Designing a minibinder against Coenzyme PQQ synthesis D

A binder at this site must cover aromatic and aliphatic side chains that lie among charged groups and exposed backbone, replacing the water it displaces with suitable partners. The target is Coenzyme PQQ synthesis D from Thermoanaerobacterium, possibly one domain of it. All structures and outcomes here come from computer models, with no experimental test behind them.

Target sequence: MRYKKNNYVFIRKENDEEYLLYNSKKNETLLMNDIGYIIFEFAIKYENLDDIIYNVCKFTGDDIDSAKYTIKNFIDELIDKEIIIKVEKYE

Starting minibinder, 87 residues: SEEEDNAGLSESEKKKKRYLLYVKGDLYFDLMKPFVKKVISELKANGISSKKYALVDLKDFKGFDEYDSKVLKKVDKKVGKLDKALQ

Folding the sequences together gives this model.
Amino acid sequence: MRYKKNNYVFIRKENDEEYLLYNSKKNETLLMNDIGYIIFEFAIKYENLDDIIYNVCKFTGDDIDSAKYTIKNFIDELIDKEIIIKVEKYE
Amino acid sequence: SEEEDNAGLSESEKKKKRYLLYVKGDLYFDLMKPFVKKVISELKANGISSKKYALVDLKDFKGFDEYDSKVLKKVDKKVGKLDKALQ
């Protein structure tokens, strides 16, 4: 199932390794590392979890079986913090 | 949700709302930058490398609540003035 960025969330690159997130609806301010940002970007880009995991691992060089649950858990955290939202319909 | 918040708004009203949200976020980041730099320096000074896939909540750092409150007051005032100016 595809995700989209929560439009109340703002993200800005602070340096090569760190991104600042501001959720203006929940009033939460978070710091995210560069790999977390890649997972975020691919989560909203690809159509399903398997494609997200595949492409993250391709980018990082990690073995899929070694990294898949870590990637899945981080995506779940993005959802829990309302950084990304499930798309209810497709076009 | 954004869809619920935007119910009944014209396309022009939705566009203005998105613009004001963008300005809010941009101002927030600019005003928070000194605190964020302090947090990053503190993490580095304590030998804490970024954890793979980690999210760090800034409210866990000393002084955040007071600093954030001042930032939000400034942001709300500036966005409110801009909202009134956009007729």

Mutations are always in the binder. Each variant is made from and compared with the reference, the best design up to that point.

1. Lys14 to Arg comes with Ala54 to Ser. Lys14 has no steady target contact, while Ala54, in a strand, grazes target Leu31, Met32, Asn33 and Phe74. The variant is expected to be a stronger binder and becomes the reference. Ser54 forms backbone hydrogen bonds with target Asn33, whereas Arg14 finds no partner. Better strand pairing is a plausible cause, though neither mutation is tested alone.

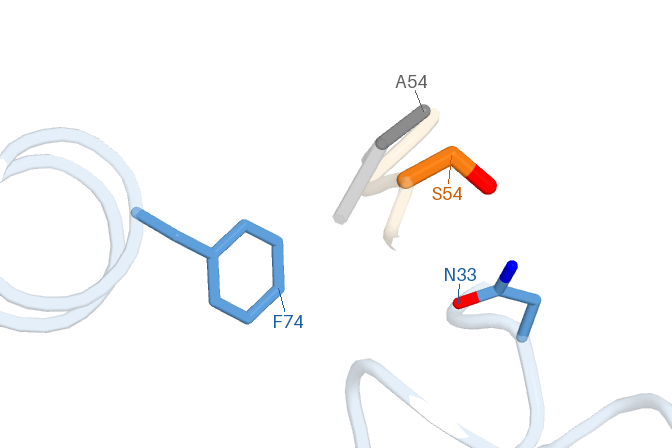
Ala54 to Ser beside target Asn33 and Phe74, with the old side chain gray, the new one orange and target residues blue. Each close-up shows one of several predicted models, with close polar atoms joined by dashes; a bond that most other predictions lack is treated as absent in the text.

2. Asp5 to Gln accompanies Phe29 to Asp. Asp5 hydrogen-bonds to target Tyr8 and pairs with target Lys25; Phe29 nestles among target Phe10, Ile11, Arg12, Leu20, Leu21 and Tyr22. The predicted loss is large. Neither new residue holds a contact, and the binder shifts. Replacing a ring with a carboxylate in a mostly nonpolar patch is probably costly, but Gln5 may share the blame.

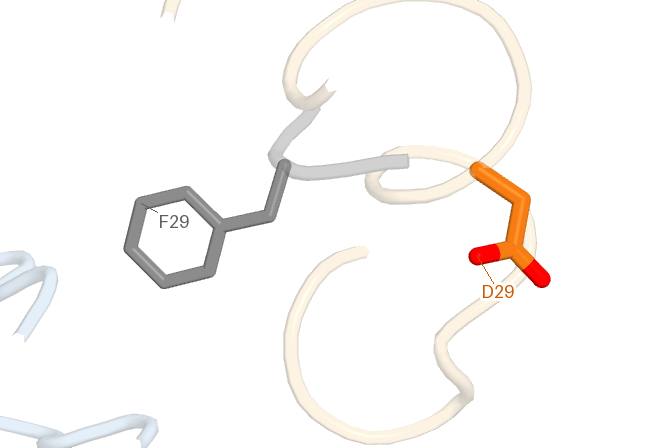
Phe29 to Asp, with the old binder laid onto the new pose and no target residue near enough to draw.

3. Phe29, in that same patch, changes to Trp, and Lys51, which brushes target Asn33, to Tyr. The pair is predicted to weaken binding. Trp29 keeps only target Arg12 and Leu20, Tyr51 stays peripheral, and the Ser54 hydrogen bonds disappear. The larger ring may fit poorly, although its effect is not isolated.

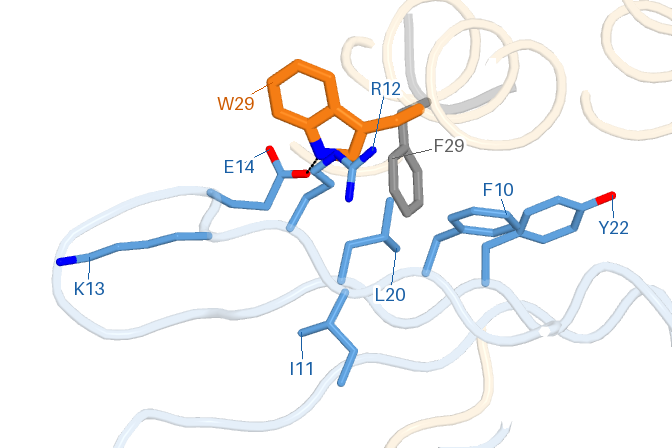
Phe29 to Trp amid target Phe10, Ile11, Arg12, Leu20 and Tyr22.

4. Lys24, a helix residue resting against target Ser24, becomes Thr. The mutation is predicted to be harmless, and the reference stays. Thr24 has no steady partner, suggesting that the old contact contributes little.

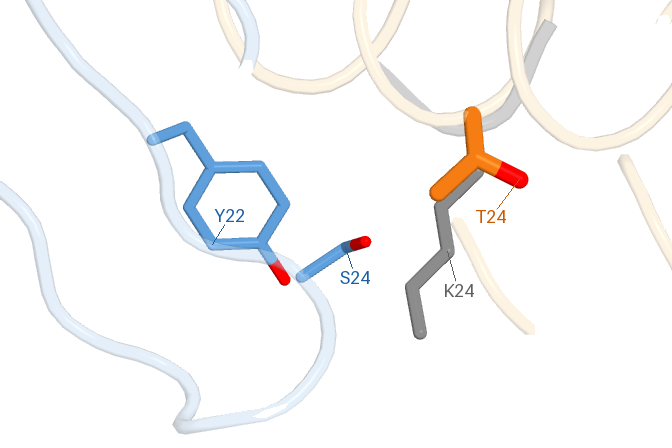
Lys24 to Thr near target Tyr22 and Ser24.

5. Asp5 to Glu is combined with Tyr53 to Pro. Asp5 engages target Tyr8 and Lys25, and loop residue Tyr53 lies against target Ile35, Ile39, Thr70, Ile71 and Phe74. The variant ranks about level and is not kept. Glu5 preserves the acid's interactions, and Pro53 reaches all those partners except Ile71, so a compact nonpolar ring may suffice. The salt bridge from binder Lys52 to target Asp62 is lost.

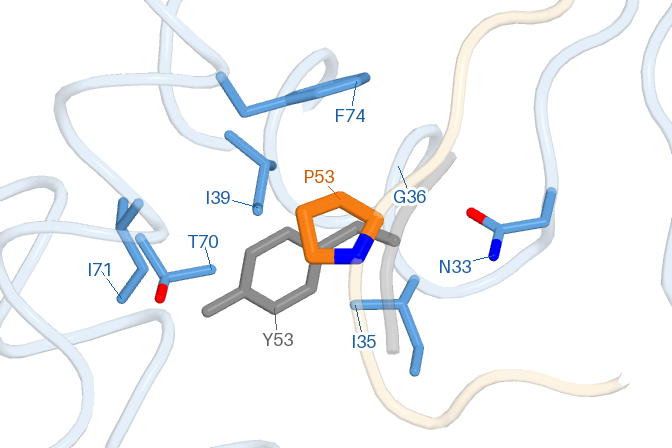
Tyr53 to Pro facing target Ile35, Ile39, Thr70, Ile71 and Phe74.

6. Tyr28 to Trp comes with Leu58 to His. Tyr28 lies against target Tyr22 and Thr29, hydrogen-bonding to the latter; Leu58 touches target Thr29 and Leu30 and pairs with the Thr29 backbone. This variant is expected to be a much weaker binder. Trp28 reaches target Leu20 but loses the hydrogen bond, His58 trades target Leu30 for Glu28, and the pose moves. Either mutation could disturb the fit around Thr29.

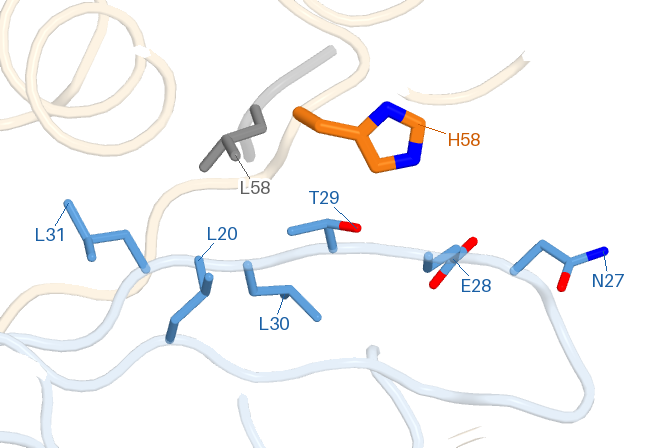
Leu58 to His with target Glu28, Thr29, Leu30 and Leu31.

7. Lys52 becomes Leu and Tyr53 becomes Asp. Lys52 makes a backbone hydrogen bond with target Asn33 and a salt bridge with target Asp62, while Tyr53 covers the patch around target Ile35 and Phe74. Predicted binding is essentially unchanged, so the reference holds. Asp53 retains only target Thr70, but Leu52 now meets target Ile35 and Thr70, perhaps compensating for the missing ring.

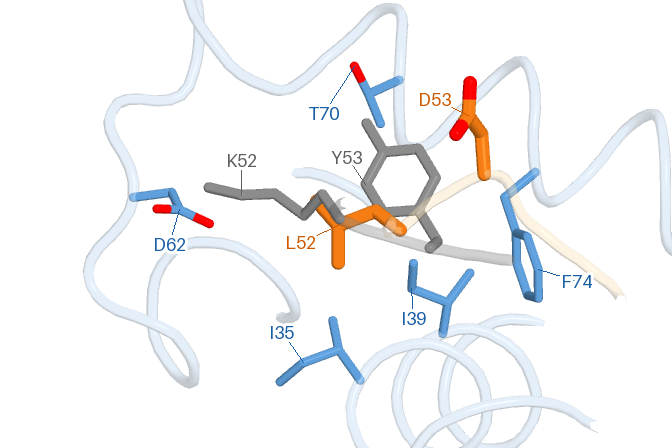
Lys52 to Leu and Tyr53 to Asp near target Ile35, Asp62, Thr70 and Phe74, with the old binder laid onto the new pose.

8. Lys52, the partner of target Asn33 and Asp62, changes to Val alone. This ranks worse. Val52 only skims target Asn33, and distant contacts from the binder's first helix to target Asn7 and Tyr8 vanish. Variants 5 and 7 tolerate losing the salt bridge, so the likelier problem is that short, branched Val suits this loop poorly and offers no replacement contact.

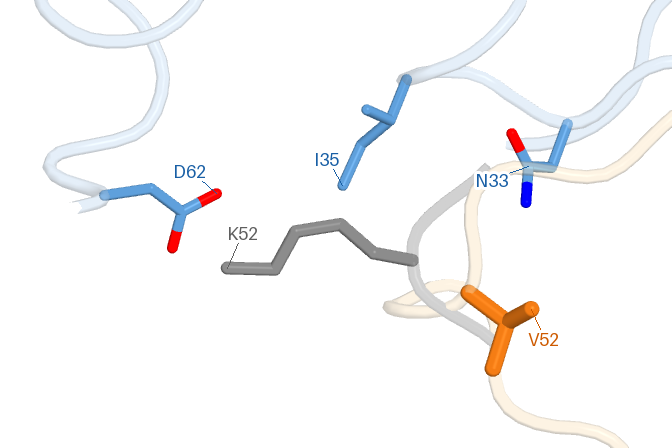
Lys52 to Val near target Asn33, Ile35 and Asp62.

9. Lys33, in glancing contact with target Glu14, becomes Arg. The mutation is predicted to be neutral and is set aside. Arg33 approaches the like charge of target Arg12, but binder Glu3 gains a salt bridge to target Lys4, possibly offsetting any repulsion.

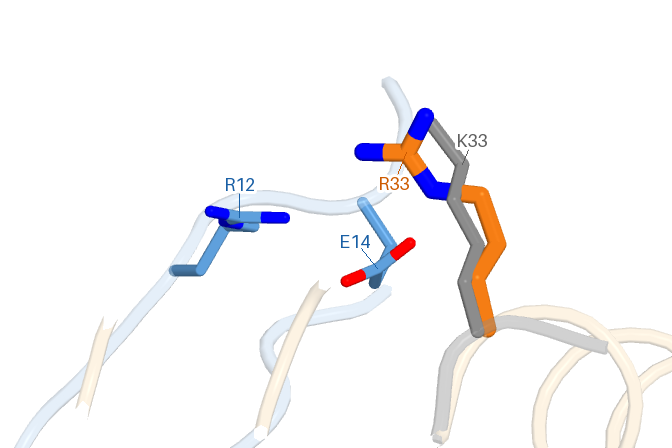
Lys33 to Arg near target Arg12 and Glu14.

10. Leu21, which leans on target Tyr8 and Phe10, is shortened to Val. The result is a predicted loss. Val21 reaches only Phe10, and the first helix loses its links to target Asn7 and Lys25. Leucine's length probably helps it span both rings and steady this end of the interface.

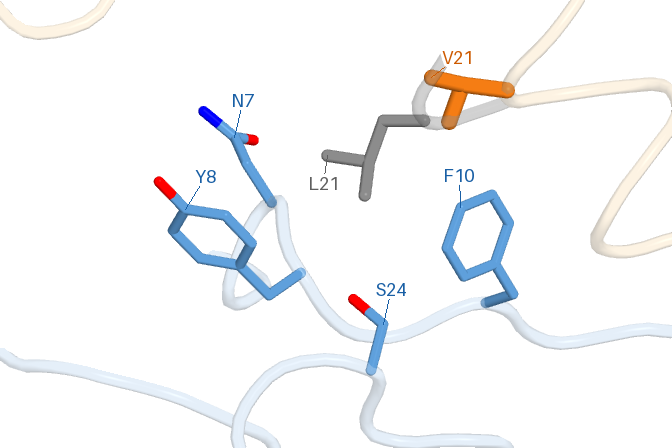
Leu21 to Val with target Asn7, Tyr8, Phe10 and Ser24.

11. Lys44, a helix residue without a steady target partner, becomes Leu. The ranking hardly moves, and the reference is retained. Leu44 also makes no lasting contact, so the added nonpolar surface apparently has nothing to cover.

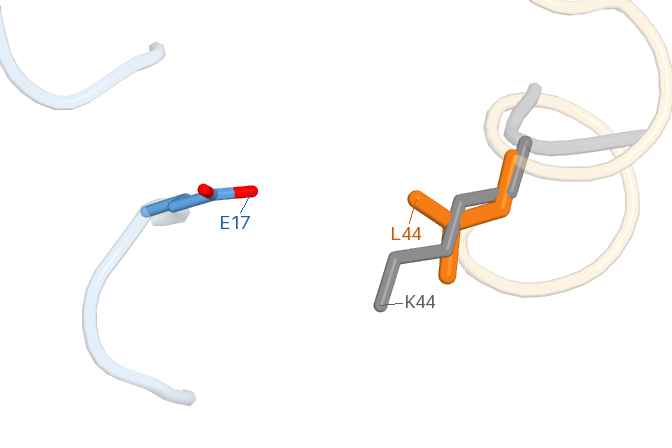
Lys44 to Leu near target Glu17.

12. Tyr28 to Trp is now made alone, at the contact with target Tyr22 and Thr29. It is predicted to weaken binding severely. Trp28 still touches Tyr22 and hydrogen-bonds to Thr29, but no longer rests snugly against Thr29. That modest change does not fully explain the drop, though the bulkier ring may fit badly. This mutation could by itself account for variant 6.

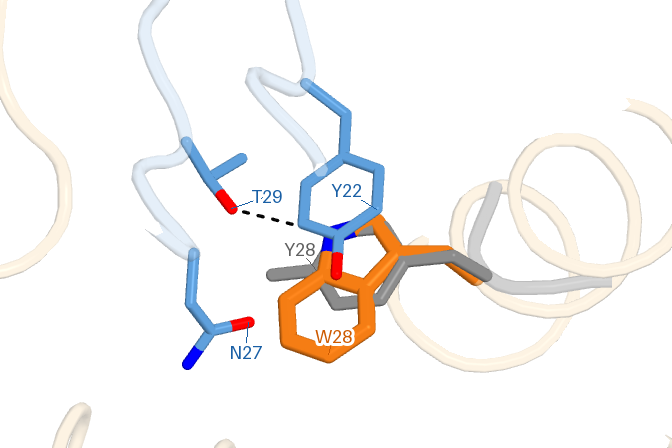
Tyr28 to Trp beside target Tyr22, Asn27 and Thr29.

13. Asp26, which forms a salt bridge with target Arg12, becomes Tyr. The change is predicted to be harmless but is not adopted. Tyr26 finds no partner, and binder Asp30 also releases Arg12. These ion pairs seem to add little, perhaps because water competes well for the charges.

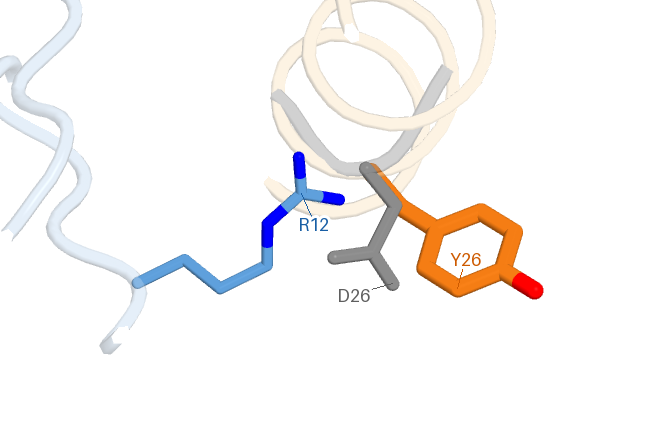
Asp26 to Tyr near target Arg12.

14. Leu58, against target Thr29 and Leu30, becomes its isomer Ile. This is predicted to be harmful. The backbone bond to Thr29 survives, but the side chain swaps target Leu30 for Leu31, and binder Tyr28 loses its close fit to Thr29. Branching nearer the backbone may unsettle this cluster.

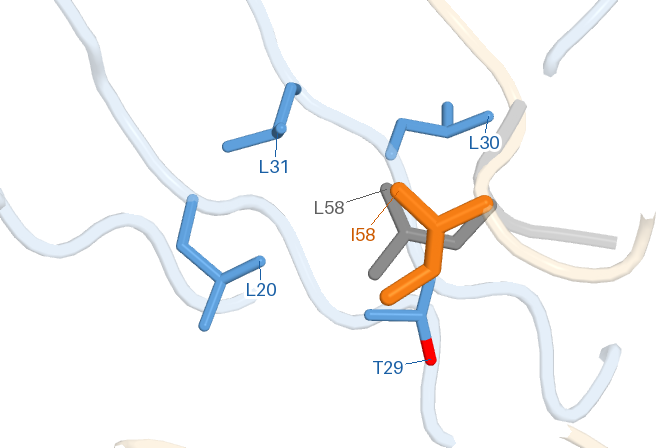
Leu58 to Ile among target Leu20, Thr29, Leu30 and Leu31.

15. Gly25, in the second helix and scarcely reaching target Phe10 and Tyr22, becomes Ala. The variant ranks better and becomes the reference. The new methyl group sits against Phe10, binder Arg18 joins it there, and binder Lys24 meets target Tyr22. Alanine probably fills a small gap while also favoring the helix more than glycine does.

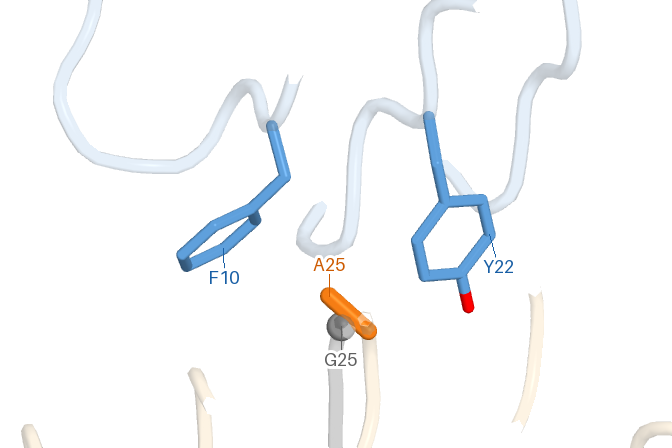
Gly25 to Ala beside target Phe10 and Tyr22.

16. The binder's own Tyr22, which contacts target Phe10, becomes Asp. No clear change in binding is predicted, and the reference stands. Asp22 only grazes Phe10, but binder Leu21 and Ala25 still cover that ring, which may make the tyrosine dispensable.

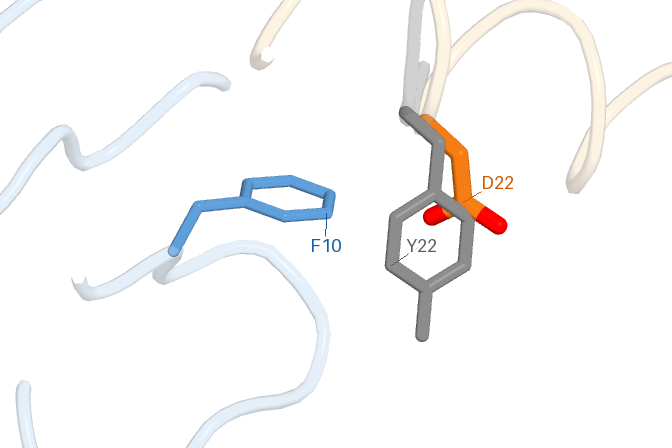
Binder Tyr22 to Asp near target Phe10.

The best design is variant 15, carrying Lys14 to Arg, Ala54 to Ser and Gly25 to Ala. It ranks far better than the start, and its interface is predicted with confidence.

Final sequence: SEEEDNAGLSESERKKKRYLLYVKADLYFDLMKPFVKKVISELKANGISSKKYSLVDLKDFKGFDEYDSKVLKKVDKKVGKLDKALQ

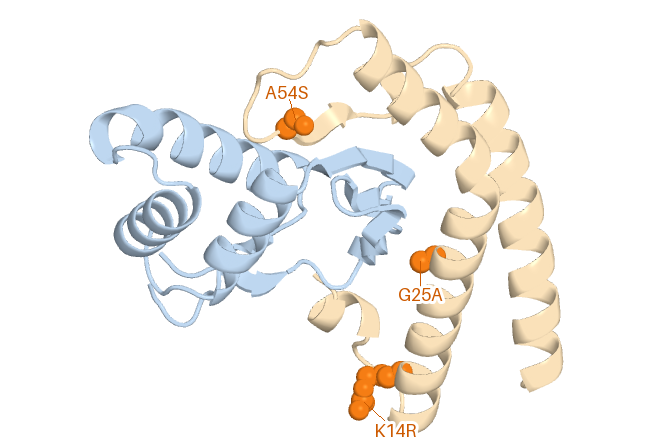
The final complex, with the target pale blue, the binder pale orange and side chains that differ from the start as orange spheres.

For this target, the predictions favor closely fitted side chains along the binder's second helix: Leu21 spanning target Tyr8 and Phe10, a small Ala25 against Phe10, and Tyr28 against target Tyr22 and Thr29. Phe29 also appears worth keeping, although it is only ever changed alongside another residue. They further favor backbone pairing from binder Ser54, Val56 and Leu58 to target Asn33, Leu31 and Thr29, with leucine's shape at 58 and some nonpolar cover for target Ile35 from position 52 or 53.

Binder positions 22, 24, 26, 33 and 44 tolerate the mutations tried, and the salt bridges to target Arg12 and Asp62 look optional. The predictions argue against Trp at 28, Val at 21 or 52, Ile at 58 and, less certainly, Asp or Trp at 29.